The target is the XRE-family helix-turn-helix domain of a bacterial DNA-binding transcriptional regulator.

Target sequence: MPASSNLTLFGKTVRRLREELGYSQEELAERAGLHRNYVGGVERGERNIALDNIVKLAKALSVRSRDLFQSLP

Starting nanobody, numbered sequentially along its chain: QVQLQESGGGLVQAGGSLRLSCAASGFSSIPNFMGWYRQAPGKEREFVAAILSGGDTVYADSVKGRFTISRDNAKNTVYLQMNSLKPEDTAVYYCAALGRVGGIWGFYWGQGTQVTVSS

Co-folded model of the target and the binder:
Amino acid sequence: MPASSNLTLFGKTVRRLREELGYSQEELAERAGLHRNYVGGVERGERNIALDNIVKLAKALSVRSRDLFQSLP
Amino acid sequence: QVQLQESGGGLVQAGGSLRLSCAASGFSSIPNFMGWYRQAPGKEREFVAAILSGGDTVYADSVKGRFTISRDNAKNTVYLQMNSLKPEDTAVYYCAALGRVGGIWGFYWGQGTQVTVSS
């Protein structure tokens, strides 16, 4: 999937939230119920992300999905 | 209470420059990101540029090479230097931030500042 500025921003936002919690990508993936490769791809802006996975990531990062979604115009 | 206070908008001729500022207050810690979105009449709000708490920047393709986002940590203020402005850059520019207040993340918007680029 080609990276867009929206996906790049979203991915960097997720990465910074994860790093502030002290989680590895593997730990975030485990908590979100996602594969570690998927989390890595999302953070690099290389993956289009399904709505359900936004909800799973938001829960694992202790952020409301609405607020995480707002980084995507 | 959170405030995002934009300034620096105005009228400028095509090819000109403006510098927008957004001063942030009321967050418990440095926001995860601060950035700019814009909305032209009759169009959807679109992303322009952002700077992450770690210093990384992201730009929309339409502004790369012309706009530069930066941060003054001492003033908790983000700047958007807009060079080589075009009539299609005409829009209300909104500051936005994802930040924490009292341990709770939230997404916050400023009130916007008008940028008008005449040909």

All structures and all effects of edits described here are computed predictions, not measurements.

The first round changes V to Y at position 58, in the binder's CDR2, where valine rests against target S5, T8, L9 and K12. The variant ranks far lower than the starting design and is dropped. It has no reliable pose, but a plausible explanation is that the aromatic ring is too large for a site that accommodates valine.

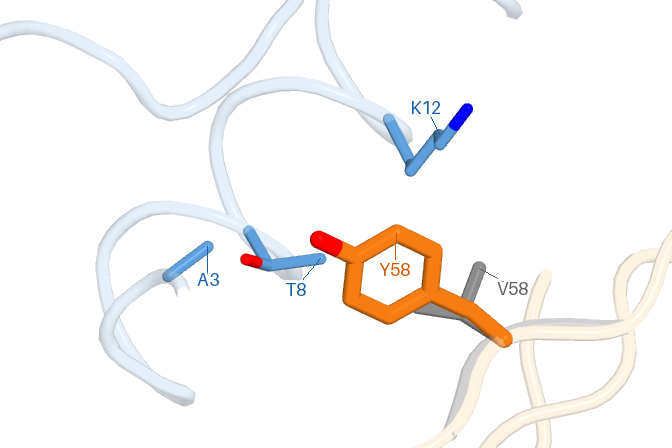
V to Y at position 58 near target A3, T8 and K12, with the old binder laid onto the new pose, the old side chain gray, the new one orange and target residues blue. Each close-up shows one of several predicted models, with close polar atoms joined by dashes; the text follows the consensus of the predictions, so the two can differ.

Round two makes three CDR2 edits: S to E at position 53, G to Q at position 54 and Y to Q at position 59. S53 hydrogen-bonds to target R16, while G54 and Y59 graze target R16 and S5, respectively. Predicted affinity falls steeply, and the starting design stays. The complex cannot be modelled with confidence, and no single edit can be blamed.

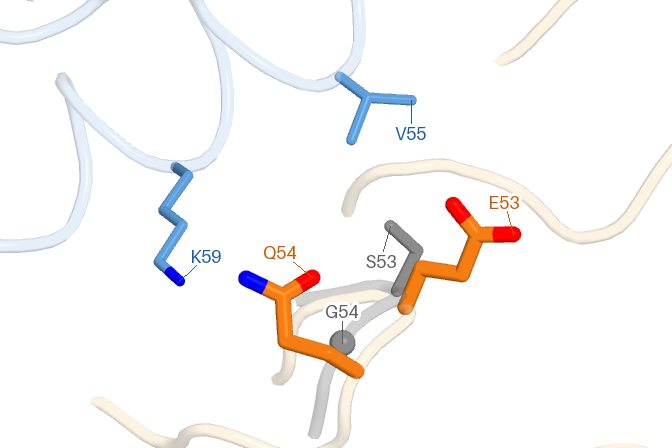
S to E at position 53 and G to Q at position 54, with target V55 and K59 and the old binder laid onto the new pose.

Round three changes G to D at position 54, adding a side chain where glycine only brushes target R16. The edit is predicted to be beneficial and is kept. D54 lies against R16, and binder N32 gains a hydrogen bond to the backbone of target T13. An acid may suit the arginine's positive surroundings well enough to offset the like charge of nearby target E19.

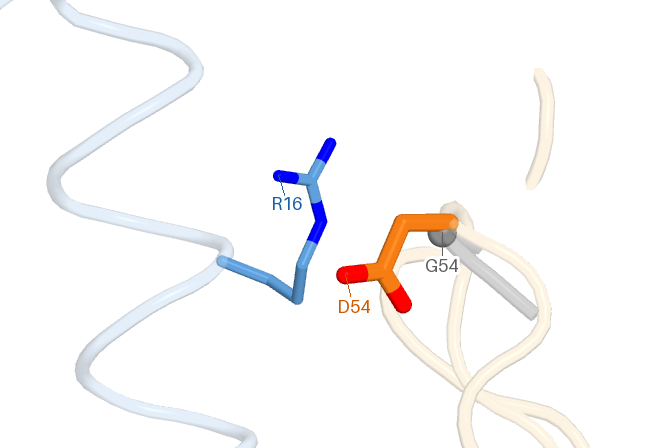
G to D at position 54, beside target R16.

Round four turns to CDR1 with N to G at position 32. Besides its backbone hydrogen bond, the asparagine touches target T13 and L17. The variant underperforms the best design so far in silico. Glycine only skims target R16, and binder Y37 and F107 lose contacts with target S71, suggesting that removing this side chain also loosens the fit elsewhere.

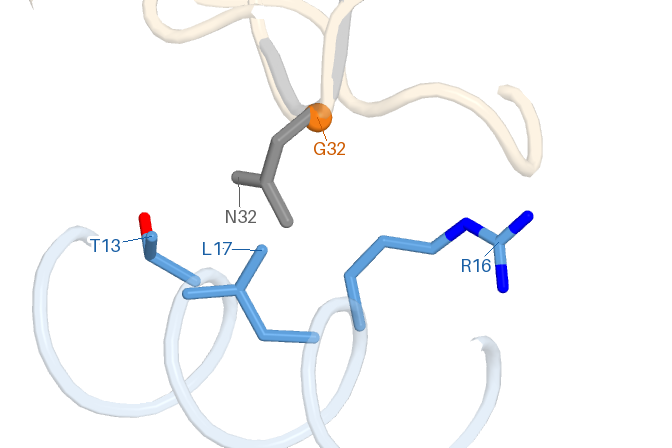
N to G at position 32, with target T13, R16 and L17.

Round five combines L to V at position 52, D to R at position 54 and, in CDR3, W to L at position 105. L52 contacts target K12 and R16, D54 also meets R16, and W105 covers target L17, E20 and V63. The combination ranks far lower. No dependable pose emerges. Placing an arginine near target R16 could cause repulsion, but that effect cannot be separated from those of the two smaller side chains.

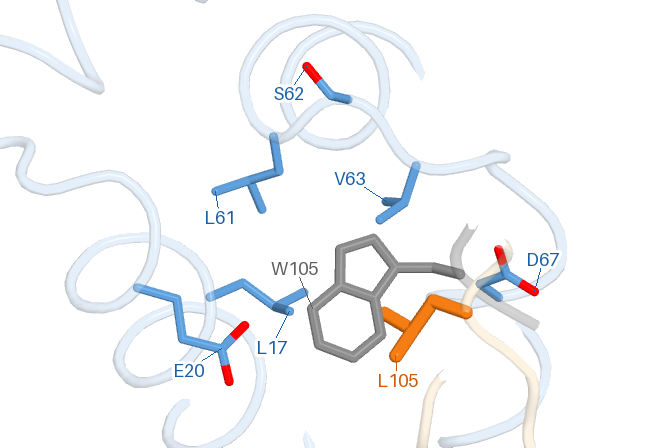
W to L at position 105, with target L17, E20, V63 and D67 among the residues shown.

Round six changes N to I at position 32, L to F at position 52 and F to T at position 107. N32 meets target T13 and L17, and L52 meets target K12 and R16. F107, in CDR3, lies against target D67, Q70 and S71 and hydrogen-bonds to D67 through its backbone. Predicted affinity rises, and all three edits are carried forward.

I32 now contacts target R16, L17 and E20, while F52 extends its reach to target L9 and T13. T107 keeps the backbone bond and adds a side-chain hydrogen bond to D67. More nonpolar contact and a hydroxyl facing a carboxylate may together outweigh the hydrogen bonds lost by binder Y37 and T57.

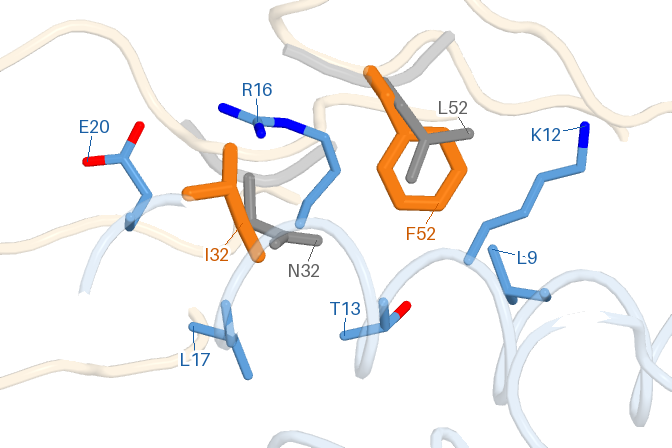
L to F at position 52 and N to I at position 32, with target L9, K12, T13, R16, L17 and E20.

Round seven changes F to L at position 52, removing the ring that spans target L9, K12, T13 and R16. The edit is predicted to be neutral, and F52 stays. Leucine holds on to K12 and R16, while binder I32 picks up T13. The preceding gain therefore probably owes more to position 32, position 107 or both.

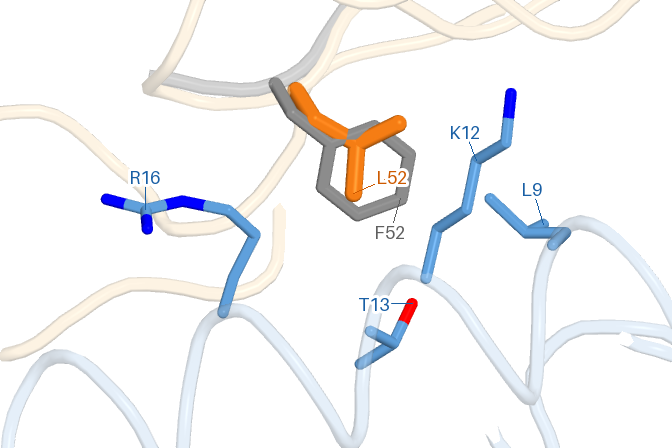
F to L at position 52, with target L9, K12, T13 and R16.

Round eight changes L to R at position 98, a CDR3 site touching target D67. Predicted affinity drops sharply. The arginine hydrogen-bonds to target S71 and the D67 backbone, and binder R100 gains a salt bridge with target E20. However, binder T107 loses its backbone bond to D67, and binder Y37 and W105 each give up a contact. The long, charged side chain may force a rearrangement that costs more than the new bonds return.

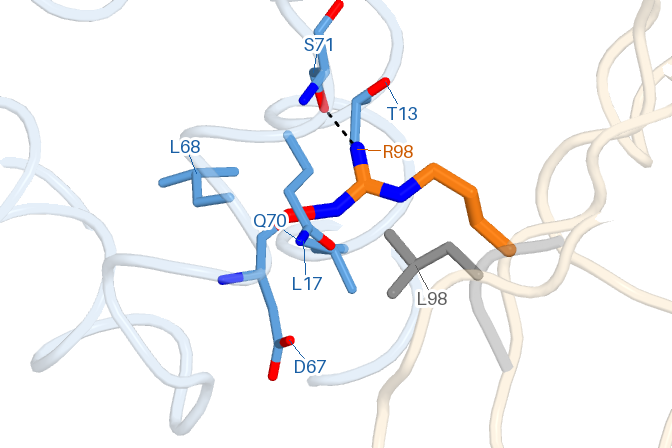
L to R at position 98, with target residues including D67, Q70 and S71.

Round nine tests W to L at position 105 alone, replacing the indole that lies on target L17, E20 and V63. This variant outperforms the best design so far in silico and takes its place. Leucine retains L17 and V63, reaches target D67 and makes a backbone hydrogen bond to target R64. Binder R100 pairs with E20, and binder F33 touches target L9. A smaller hydrophobic group seems to let CDR3 settle more closely. The same edit was part of round five, so a poor combination need not condemn each of its members.

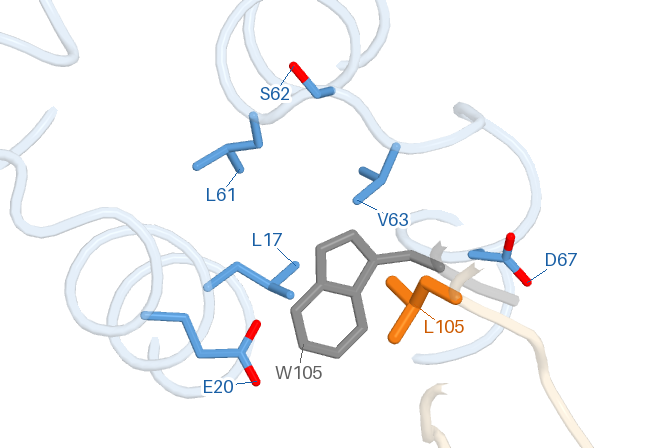
W to L at position 105, with target L17, E20, L61, S62, V63 and D67.

Round ten changes L to R at position 105, where leucine touches target L17, V63 and D67 and bonds to R64. The edit is predicted to be strongly deleterious. Arginine still reaches L17 and V63 and forms a salt bridge with target E20, but the D67 contact and the bond to R64 disappear. The ion pair apparently cannot replace leucine's fit on this partly nonpolar patch.

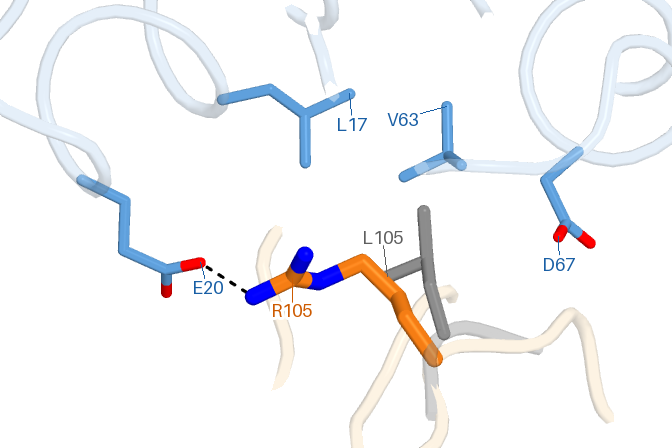
L to R at position 105, with target L17, E20, V63 and D67.

Round eleven changes I to N at position 32, where isoleucine lies across target R16, L17 and E20. The variant ranks lower. Asparagine keeps only L17, and binder V58 loses touch with target S5. Together with the glycine result, this suggests that the site rewards nonpolar bulk able to meet both the leucine and the hydrocarbon stems of its charged neighbours.

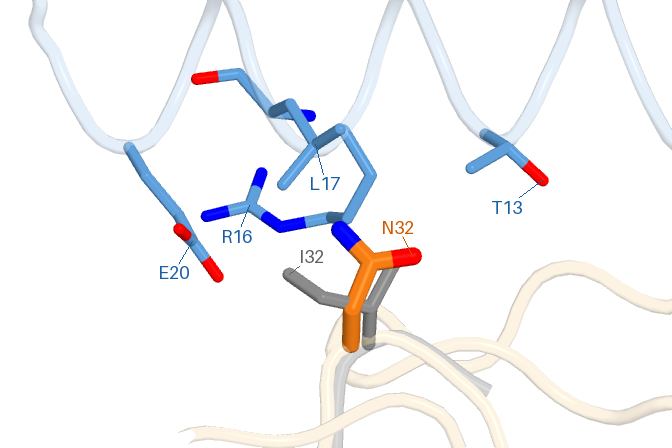
I to N at position 32, with target T13, R16, L17 and E20.

In round twelve the edit is F to D at position 52, whose ring contacts target L9, K12, T13 and R16. The design underperforms by a wide margin in silico. Aspartate makes a salt bridge with R16 but gives up the ring's packing. Since leucine is tolerated here, hydrophobic coverage probably matters more than charge pairing, and stripping water from a carboxylate is costly.

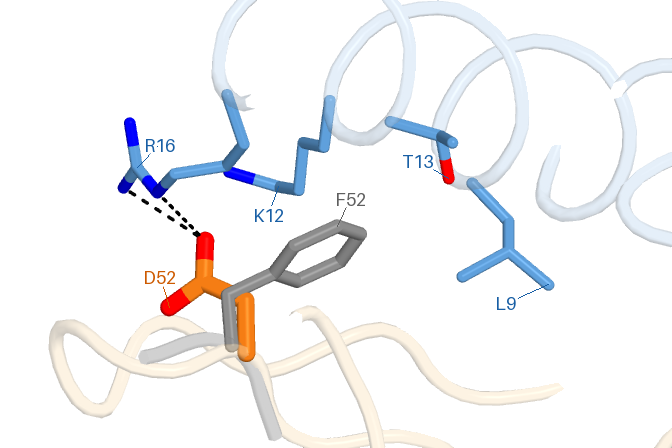
F to D at position 52, with target L9, K12, T13 and R16.

Round thirteen brings together A to S at position 50, L to I at position 98 and T to S at position 107. A50, in CDR2, grazes target L9, and L98 now only brushes target T13 and D67. T107 hydrogen-bonds to D67 and touches target Q70. Predicted affinity falls a long way. S50 remains marginal, I98 meets target Q70 and S71, and S107 directs its backbone bond to Q70. Losing the bonds to D67 is a plausible cause, although none of these conservative edits is tested separately.

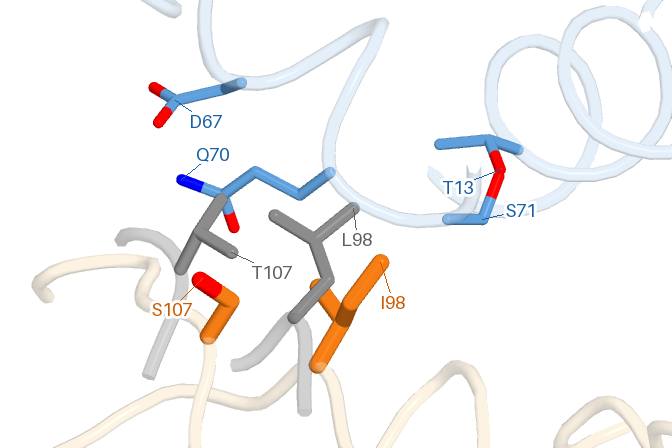
T to S at position 107 and L to I at position 98, with target T13, D67, Q70 and S71.

Round fourteen changes D to S at position 54, D to W at position 56 and G to F at position 106. In CDR2, D54 rests on target R16 and D56 forms a salt bridge with target K12, while G106 in CDR3 lightly touches target R64 and D67. The set ranks far below the best design so far. W56 contacts target K12 and R15 without the salt bridge, F106 meets R64, and S54 hardly reaches R16. Binder T107 also loses its side-chain bond to D67. Removing two acids opposite a basic surface may contribute, as may the added bulk.

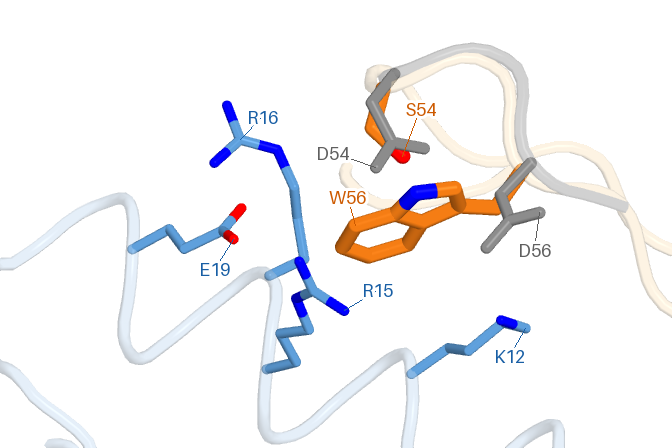
D to W at position 56 and D to S at position 54, with target K12, R15, R16 and E19.

Round fifteen revisits F to L at position 52, now with L105 in the binder and the ring still on target L9, K12, T13 and R16. Predicted affinity is essentially unchanged, so F52 remains. Once more leucine keeps K12 and R16 while binder I32 takes up T13, which may compensate for the smaller side chain.

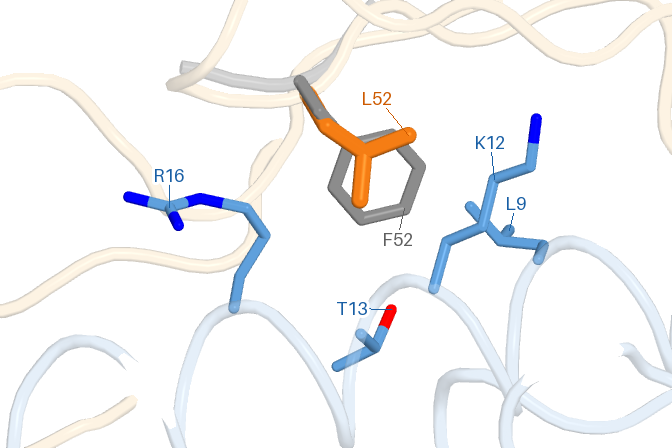
F to L at position 52, beside target L9, K12, T13 and R16.

Round sixteen changes S to T at position 28, a CDR1 site with no persistent target contact. The variant ranks about the same and is not adopted. Threonine likewise stays clear of the target, which fits the result. Binder F52 and D54 both lose their packing against target R16, so not every shift in modelled contacts alters the ranking.

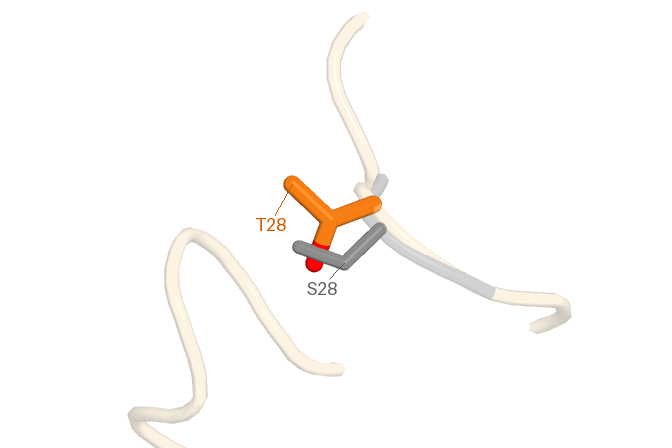
S to T at position 28, with no target residue near enough to be drawn.

The best design overall comes from round nine and differs from the start by I32, F52, D54, L105 and T107. It ranks far higher than the starting nanobody, and its interface is predicted with moderate confidence.

Final sequence: QVQLQESGGGLVQAGGSLRLSCAASGFSSIPIFMGWYRQAPGKEREFVAAIFSDGDTVYADSVKGRFTISRDNAKNTVYLQMNSLKPEDTAVYYCAALGRVGGILGTYWGQGTQVTVSS

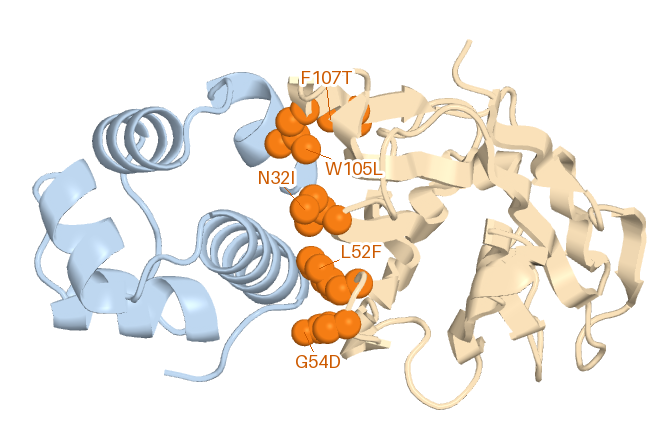
The final complex, with the target pale blue, the binder pale orange and side chains that differ from the start as orange spheres.

Along the target's helical face from S5 to E20, the predictions favor hydrophobic binder side chains: isoleucine at 32, phenylalanine or leucine at 52, and compact valine over tyrosine at 58. They also favor aspartate over glycine at 54, beside target R16. In the best model, binder S53, D56 and R100 add polar links to target R16, K12 and E20, respectively, and binder F33 and F47 add packing, though their individual contributions are untested.

Around target V63 to Q70, the predictions favor leucine at binder position 105 and, on evidence from combined edits only, threonine at 107 hydrogen-bonded to target D67. They disfavor glycine or asparagine at 32, aspartate at 52 and arginine at 98 or 105. At those last three positions, a charged side chain greatly lowers predicted affinity even when it finds a new hydrogen bond or salt bridge.